Mutating an antibody against a Shewanella winged helix-turn-helix protein

The starting design was an antibody Fv set against several strands and adjoining loops of its target, a winged helix-turn-helix domain-containing protein from Shewanella. All structures and outcomes here were predicted by computer, not measured.

Target: MVDFKEGNVLILVDMKSGLVKFELSNSNLVFDRPCRLGRNELLLLITLFENLDIPLSRIELIKLCWEKKFVTDNTLSVSVSKLRKLLSIIDCHDDLKTINCYGYMLAPEVANYQKVTTDKVDLLVISKV

Starting design: VH: EVQLVESGAEVKKPGSSVKVSCKASGGGLRNYIITWVRQAPGQGLEWVGGFIPLVGIPNYAQKFQGRVTITADESTSTAYMELTSLTSEDTAVYYCARAELGFSYEDVPWGQGTLVTVSS VL: DIQLTQSPSSLSASVGDRVTITCQASQDIIKFLNWYQQKPGKAPNLLIYDASSLQTGVPSRFRGSGSGTDFTFTISSLQPEDIATYYCQQGWDMQWTFGQGTRLEIK

Backbone model:
């Protein structure tokens, strides 16, 4: 019989490589392998995290996160959808808000978003409270 | 140059409890995984459990569920492992270790080990 | 739970020999596998992290390789001080698991 405590879920994102790992309190929740964010999704997540509770326009986000100059609004919305899918694993996808006719904002209403920097590691730590 | 210093050896009777401490000198605990590993005489290494002080998340091996509690006091840089309902099969050396939170275990200091002997 | 199957369980070799130990994981763990050396009465000592990265101060005769589920630890030229028990350990998540160990002896 498995003894289980719900709600102890941690998302770790390596801010350099984009690797994603989940630390769960129940070993029966198995991920076959870590996810990896694409470069633009990683930059988007970092940009939103560095501007918590600040709406950023679509133009601003494209400028900051896409080195290529010729991307569409559809490209941005696809990347936002991918980030929402990641956050939905711990039910915090509503923290990534669409600001109608403007852009997007990461508002930490459901989860905590913390940067961990040591000698060796730059991590974004996402934990449901 | 972080050193982990564990509490001294313990002799316990069956049915009792033990609490082993692990103090980190020259470093903190908050942004790390604090892990406990034991080794019975002549046996291999067995993971007991771990704890992440940053978010307060414990994880215990299924074998120890309900009998083990791992905590940390960040103000004193000291981690604790308490094991209850002891039997002679719990006789082992108990090690603490501090791993970086993340994907790589490049720097993992270990404590010197605490012998816990359970005998009638 | 990630299971690690280490082979062989014991090994006897002569000074100068090449020694090979294998570790197989029950699921893909990419490169999140570590190798430890433990001498009697001592805490485990990390030799290799992330499958192939050598810990600072570890002699270059120690080598790790592999990815996914199949990992290999090699001592290119066995020395007398290498007598120990060797363990693989997965760091995929905080639920660490260890191989059962390989006891290495000198003939």

Numbering is sequential along each chain, and residues without a chain label are the target's. In CDR-H3, heavy-chain L101 and F103 lay against L12 and L123. In CDR-H2, heavy-chain V55 and I57 covered L10. The backbones of heavy-chain G102 and light-chain G91 and W92 hydrogen-bonded to K21.

1. Heavy-chain I57R and light-chain I30M replaced isoleucines, the first touching N8 and L10, the second P34. The mutant was predicted to bind about as well as the start, which remained the working design. The pose shifted, with the arginine forming a salt bridge to E23 and the methionine meeting C35. The new contacts may have merely offset the lost packing.

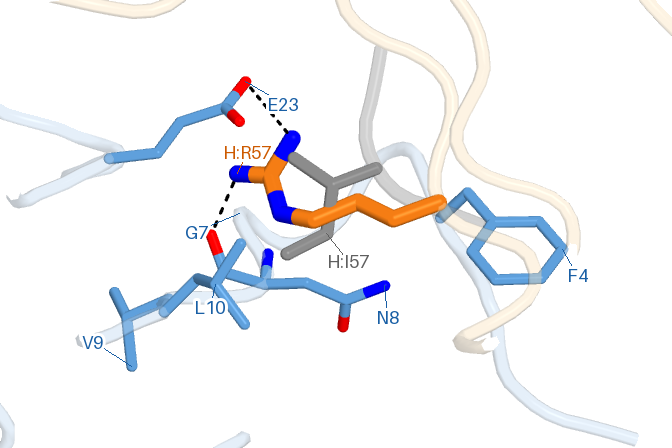
Heavy-chain I57R near N8, L10 and E23, with the old side chain gray, the new one orange and target residues blue. Only one of the repeated predictions is pictured each time, with dashes for its possible hydrogen bonds; only those that persist from model to model count as bonds in the text.

2. Heavy-chain I57M, P58A and N59R came together. The isoleucine had touched N8 and L10, the proline had grazed N8 and S25, and the asparagine had hydrogen-bonded to the L24 backbone. Swapped in, these mutations boosted predicted binding and were carried forward. The methionine spread across N8, V9, L10, E23 and S25, while the arginine lay against L24 and S25. Flexible methionine may suit this partly polar surface, though its contribution was not isolated.

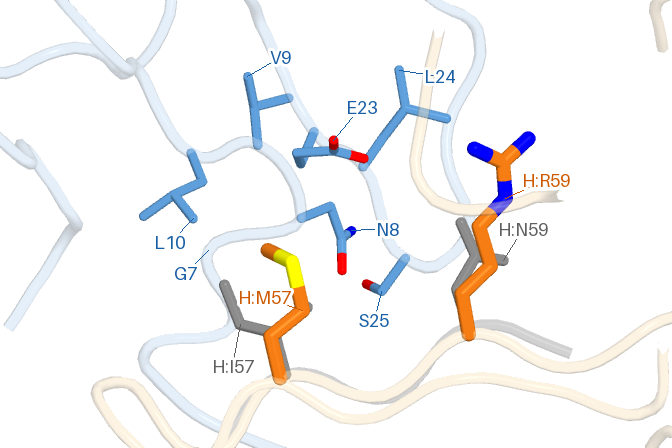
Heavy-chain I57M and N59R near N8, L10, E23 and S25.

3. Heavy-chain A58T joined light-chain W92E and D93K. Only the tryptophan had made substantial contact, resting on R33 and P34 and bonding to K21 through its backbone. The expected effect was much weaker binding. The threonine bonded to the F4 backbone, but the glutamate and lysine only brushed the target. Losing the K21 bond may have contributed.

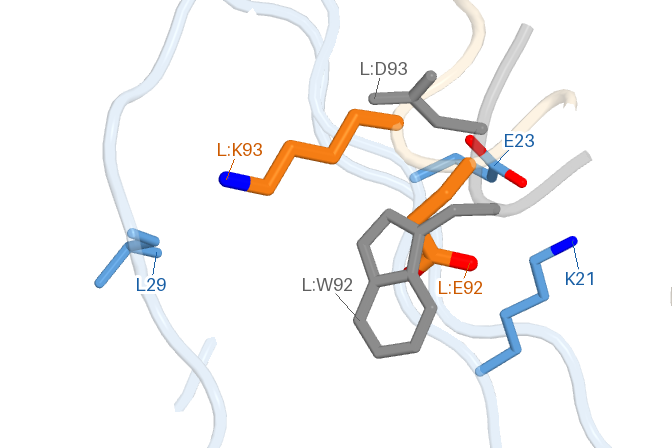
Light-chain W92E and D93K near K21 and E23, with the old binder laid onto the new pose.

4. Light-chain G91Q and W92N replaced a glycine that now only grazed K21 and the tryptophan beside R33 and P34. The prediction flagged little change in affinity, and the working design stood. The glutamine found no steady partner, while the asparagine kept the backbone bond to K21. That bond may matter more than the aromatic ring.

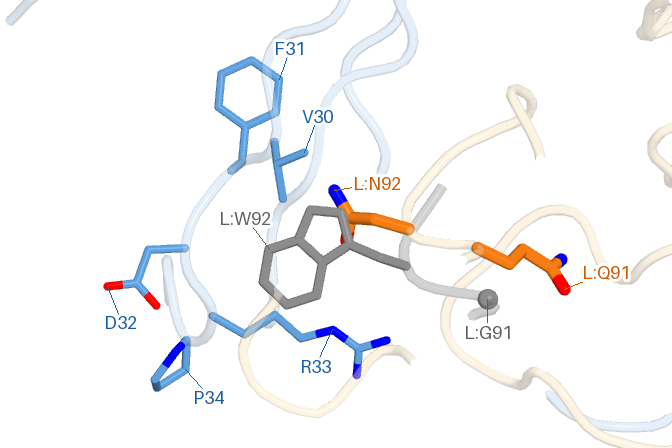
Light-chain G91Q and W92N near F31, R33 and P34.

5. The antibody was altered by heavy-chain G102E and Y105L, at a glycine bonded to K21 and a tyrosine skimming it. Its modelled grip loosened greatly. No reliable pose emerged, so contacts could not explain the loss, although glutamate may need room that glycine did not.

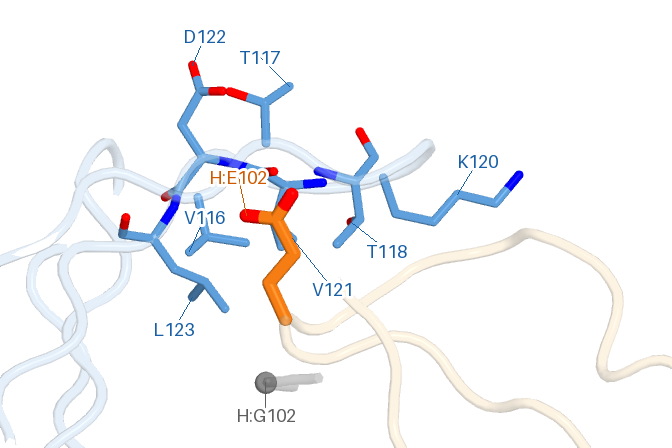
Heavy-chain G102E laid onto the earlier pose, near T118, V121 and L123.

6. Heavy-chain V55F and E100R changed a valine on L10 and a glutamate that bonded to T118, touched K120 and sat near the like-charged D119. The prediction was a far worse binder. Its placement was uncertain, but crowding at L10 or repulsion between arginine and K120 was plausible.

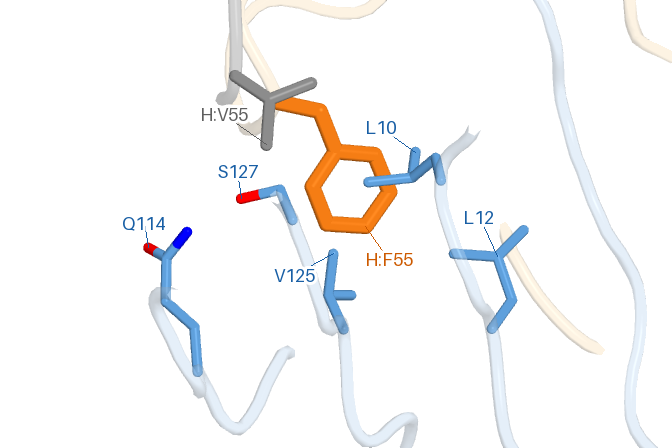
Heavy-chain V55F laid onto the earlier pose, near L10, L12 and V125.

7. Heavy-chain M57I, E100L and F103L replaced the methionine spanning N8, L10 and S25, the glutamate bonded to T118, and a ring contacting L12, D14, L19, V20, K21 and L123. This mutant was expected to bind less tightly than the working design. The isoleucine reached only N8 and V9, the T118 bond disappeared, and heavy-chain L103 missed L12, V20 and L123. Reduced coverage probably contributed.

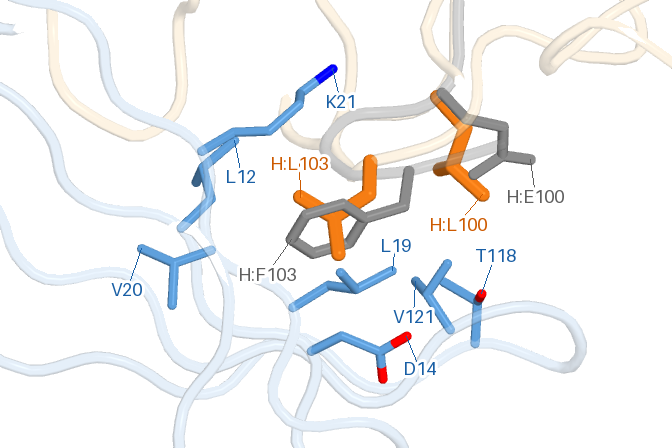
Heavy-chain F103L and E100L near L19, K21 and T118.

8. Heavy-chain F103Y added a hydroxyl to that same ring, and light-chain D93F replaced an aspartate grazing K21 and E23. Swapped into the working design, the pair severely impaired predicted binding. No dependable pose was found. A hydroxyl among leucines could be costly, but so could the added light-chain bulk.

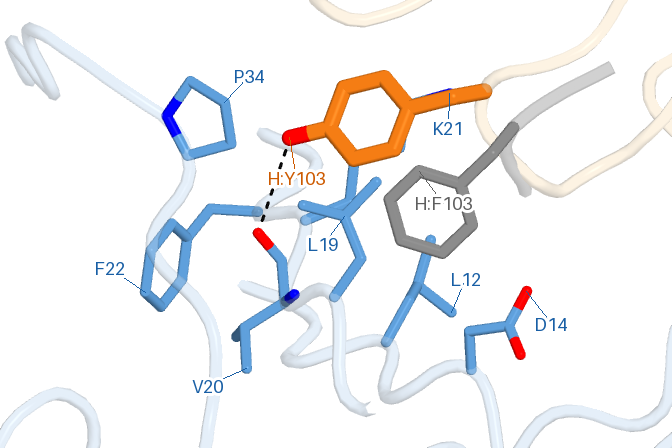
Heavy-chain F103Y near L12, L19 and K21.

9. Heavy-chain L54Y, V55I and G102L enlarged a leucine on Q114, V116 and V125, the valine on L10, and the glycine bonded to K21. The computed effect was far weaker binding. The complex could not be modelled with confidence, leaving overcrowding as a guess.

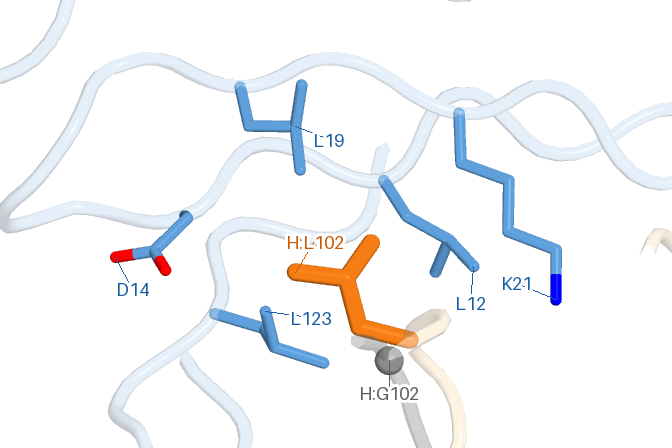
Heavy-chain G102L near L12, K21 and L123.

10. Heavy-chain Y105Q and light-chain D93T replaced two residues that skimmed K21, the aspartate also brushing E23. The prediction flagged a large affinity gain, and this mutant became the working design. The glutamine made no steady contact, and the threonine touched only lightly. Elsewhere, the heavy-chain L101 backbone bonded to K21, and light-chain Q27 to the D32 backbone. Removing negative charge near E23, or letting CDR-H3 resettle, may have helped.

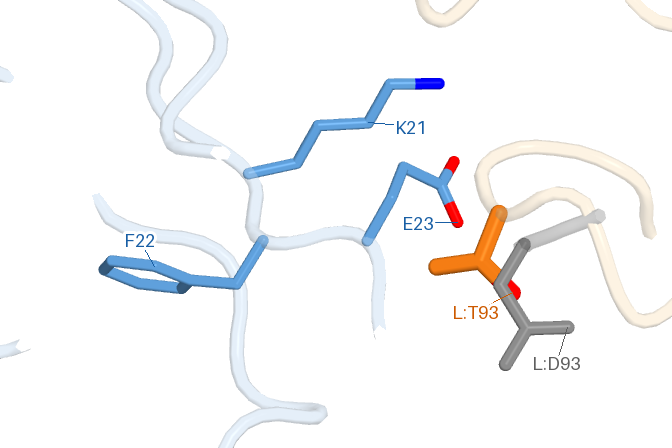
Light-chain D93T near K21, F22 and E23.

11. The antibody was altered by heavy-chain G102D and F103Y with light-chain Q27Y. The glycine had bonded to K21, the ring had covered L19 through K21, and the glutamine had bonded to D32. The predicted grip loosened sharply. Heavy-chain Y103 gained bonds to the L12 and K21 backbones, but the D32 bond vanished and the aspartate pressed against V121, probably a poor neighbour for a charge.

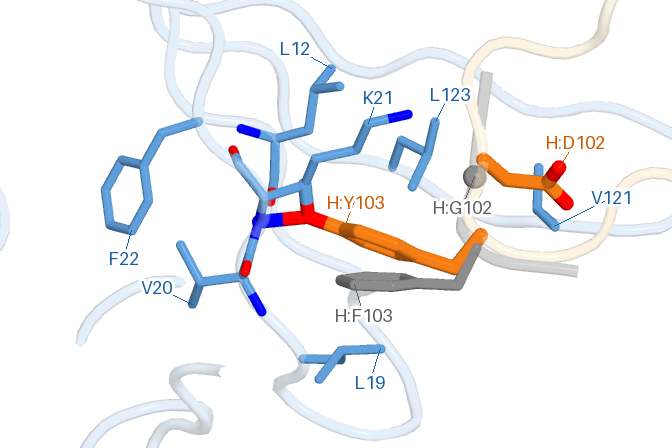
Heavy-chain F103Y and G102D near L12, K21 and V121.

12. Heavy-chain R59V and L101R changed an arginine skimming L24 through S27 and a leucine that rested on L12 and L123 and bonded to K21. The computed result was a much worse binder. The pose was unresolved, but placing a charge against two leucines was a likely penalty.

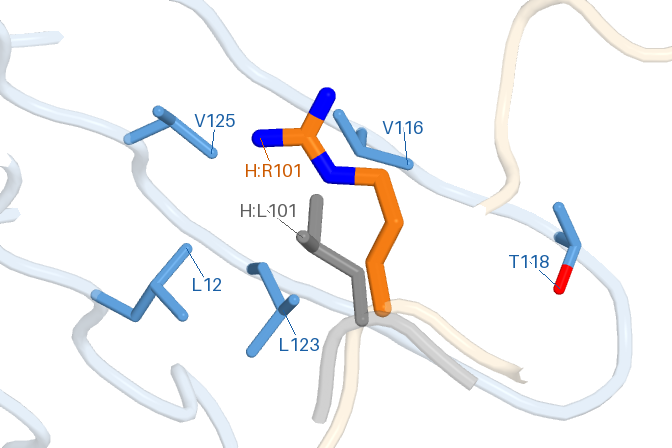
Heavy-chain L101R near L12, V116 and L123.

13. Heavy-chain Y32I and G102E replaced a tyrosine that touched T118 and hydrogen-bonded to D119, and the glycine bonded to K21. The mutant was predicted to bind far less tightly than the working design. It had no trustworthy pose. Isoleucine lacks the tyrosine's hydroxyl, and glutamate may again have fitted poorly.

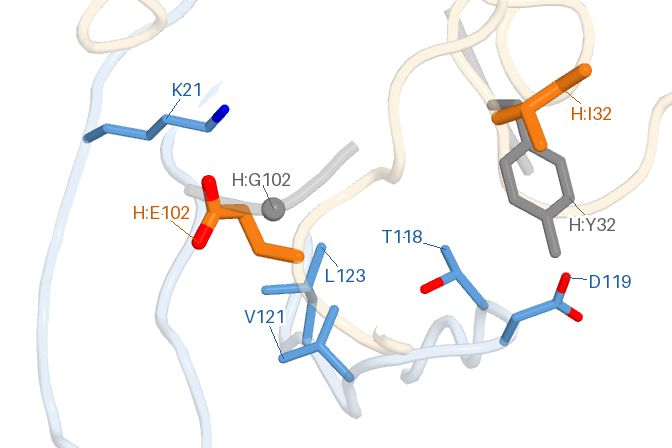
Heavy-chain G102E and Y32I laid onto the earlier pose, near K21, T118 and D119.

14. Heavy-chain Y32D and F103L removed the rings at T118 and D119 and at L19 through K21, respectively. Introduced together, they greatly impaired modelled binding. The pose shifted, the aspartate found no stable contact, the leucine moved to K120, and heavy-chain L101 and G102 lost their K21 bonds. Repulsion from D119 may have compounded the lost aromatic packing.

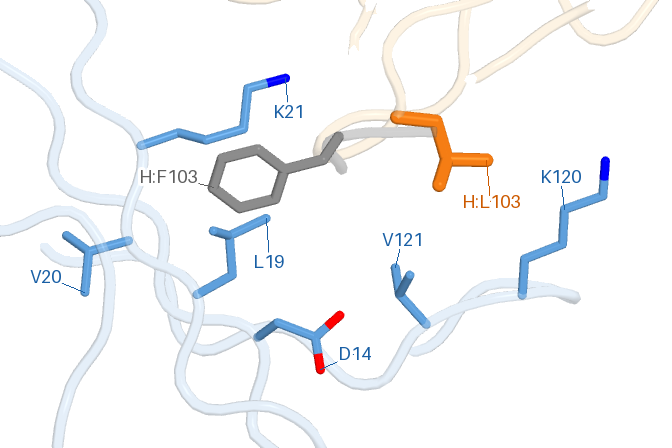
Heavy-chain F103L with L19, K21 and K120.

15. Heavy-chain N31S, M57Q and E106D changed an asparagine touching V116 and bonded to T117, the methionine covering N8 through L10 and E23 through S25, and a glutamate against K120. The expected effect was weaker binding. The aspartate gained a salt bridge to K120, but the serine scarcely reached V116 and the glutamine held only N8 and L24. Those losses apparently outweighed the bridge.

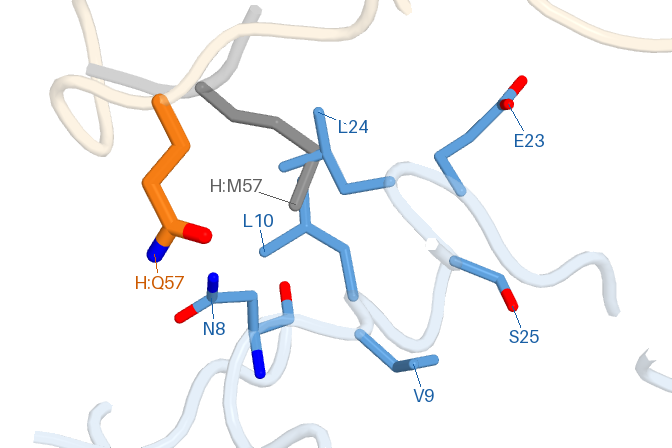
Heavy-chain M57Q near N8, L10 and L24.

16. Heavy-chain R59G and D107G removed light contacts with L24 through S27 and a salt bridge to K120, respectively. Predicted affinity was about unchanged, and the working design stayed. Neither glycine made firm contact, but heavy-chain F103 regained D14 and L123. That may have compensated, or the bridge may have been worth little.

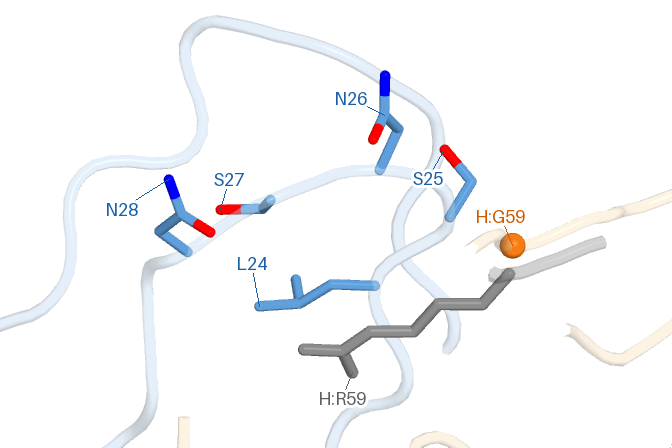
Heavy-chain R59G near L24, S25 and S27.

17. The antibody was altered by heavy-chain F103E and light-chain W92F. The phenylalanine had covered L19 through K21, while the tryptophan had bonded to K21 and rested on it, R33 and P34. The predicted grip loosened. The glutamate retained L19 and K21 but lost V20, and the new phenylalanine lacked the K21 backbone bond. Either change could have been responsible.

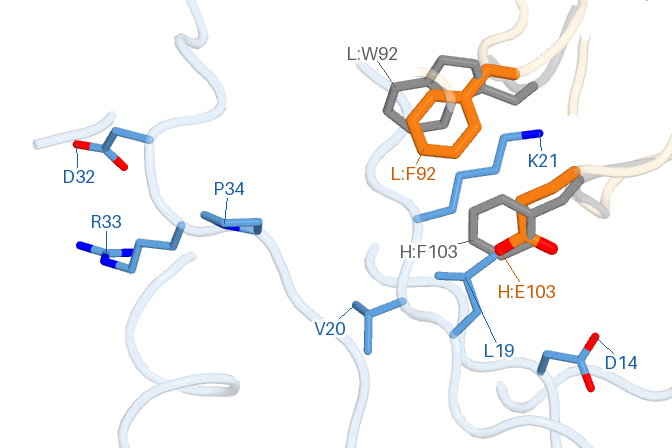
Heavy-chain F103E and light-chain W92F near L19, K21, R33 and P34.

The best design overall was mutant 10, carrying heavy-chain I57M, P58A, N59R and Y105Q with light-chain D93T. It was predicted to bind far better than the start, with a confidently modelled interface.

Final design: VH: EVQLVESGAEVKKPGSSVKVSCKASGGGLRNYIITWVRQAPGQGLEWVGGFIPLVGMARYAQKFQGRVTITADESTSTAYMELTSLTSEDTAVYYCARAELGFSQEDVPWGQGTLVTVSS VL: DIQLTQSPSSLSASVGDRVTITCQASQDIIKFLNWYQQKPGKAPNLLIYDASSLQTGVPSRFRGSGSGTDFTFTISSLQPEDIATYYCQQGWTMQWTFGQGTRLEIK

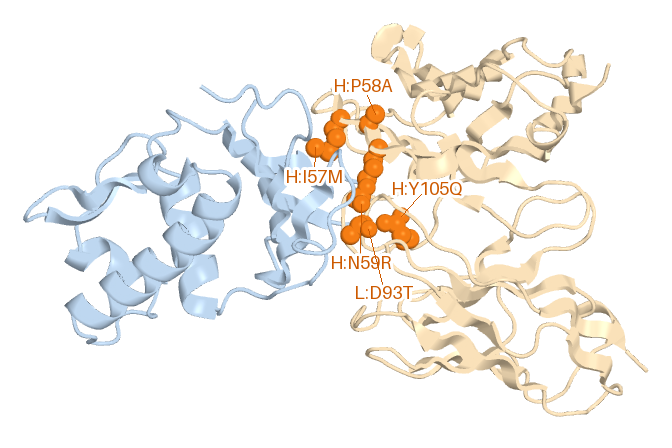
The final complex, with the target pale blue, the binder pale orange and side chains that differ from the start as orange spheres.

The predictions favored a binder that gathered backbone hydrogen bonds around K21, from heavy-chain positions 101 and 102 and light-chain position 92. In the heavy chain, they favored a nonpolar leucine at 101 against L12 and L123, glycine at 102, and phenylalanine at 103 across L19 through K21. Around that core, the preferred heavy-chain residues were a flexible methionine at 57 and hydrogen-bonding partners for D119 and T118, tyrosine at 32 and glutamate at 100. Light-chain position 92 accepted tryptophan or asparagine, and small, neutral threonine at light-chain 93 did well alongside heavy-chain Q105. The side chains at heavy-chain 59 and 107 appeared dispensable.

The changes to avoid were bulk or charge at heavy-chain 102, charge at heavy-chain 101, and replacement of heavy-chain Y32 or F103. Because every mutant combined mutations, each of these single-position preferences remained an inference.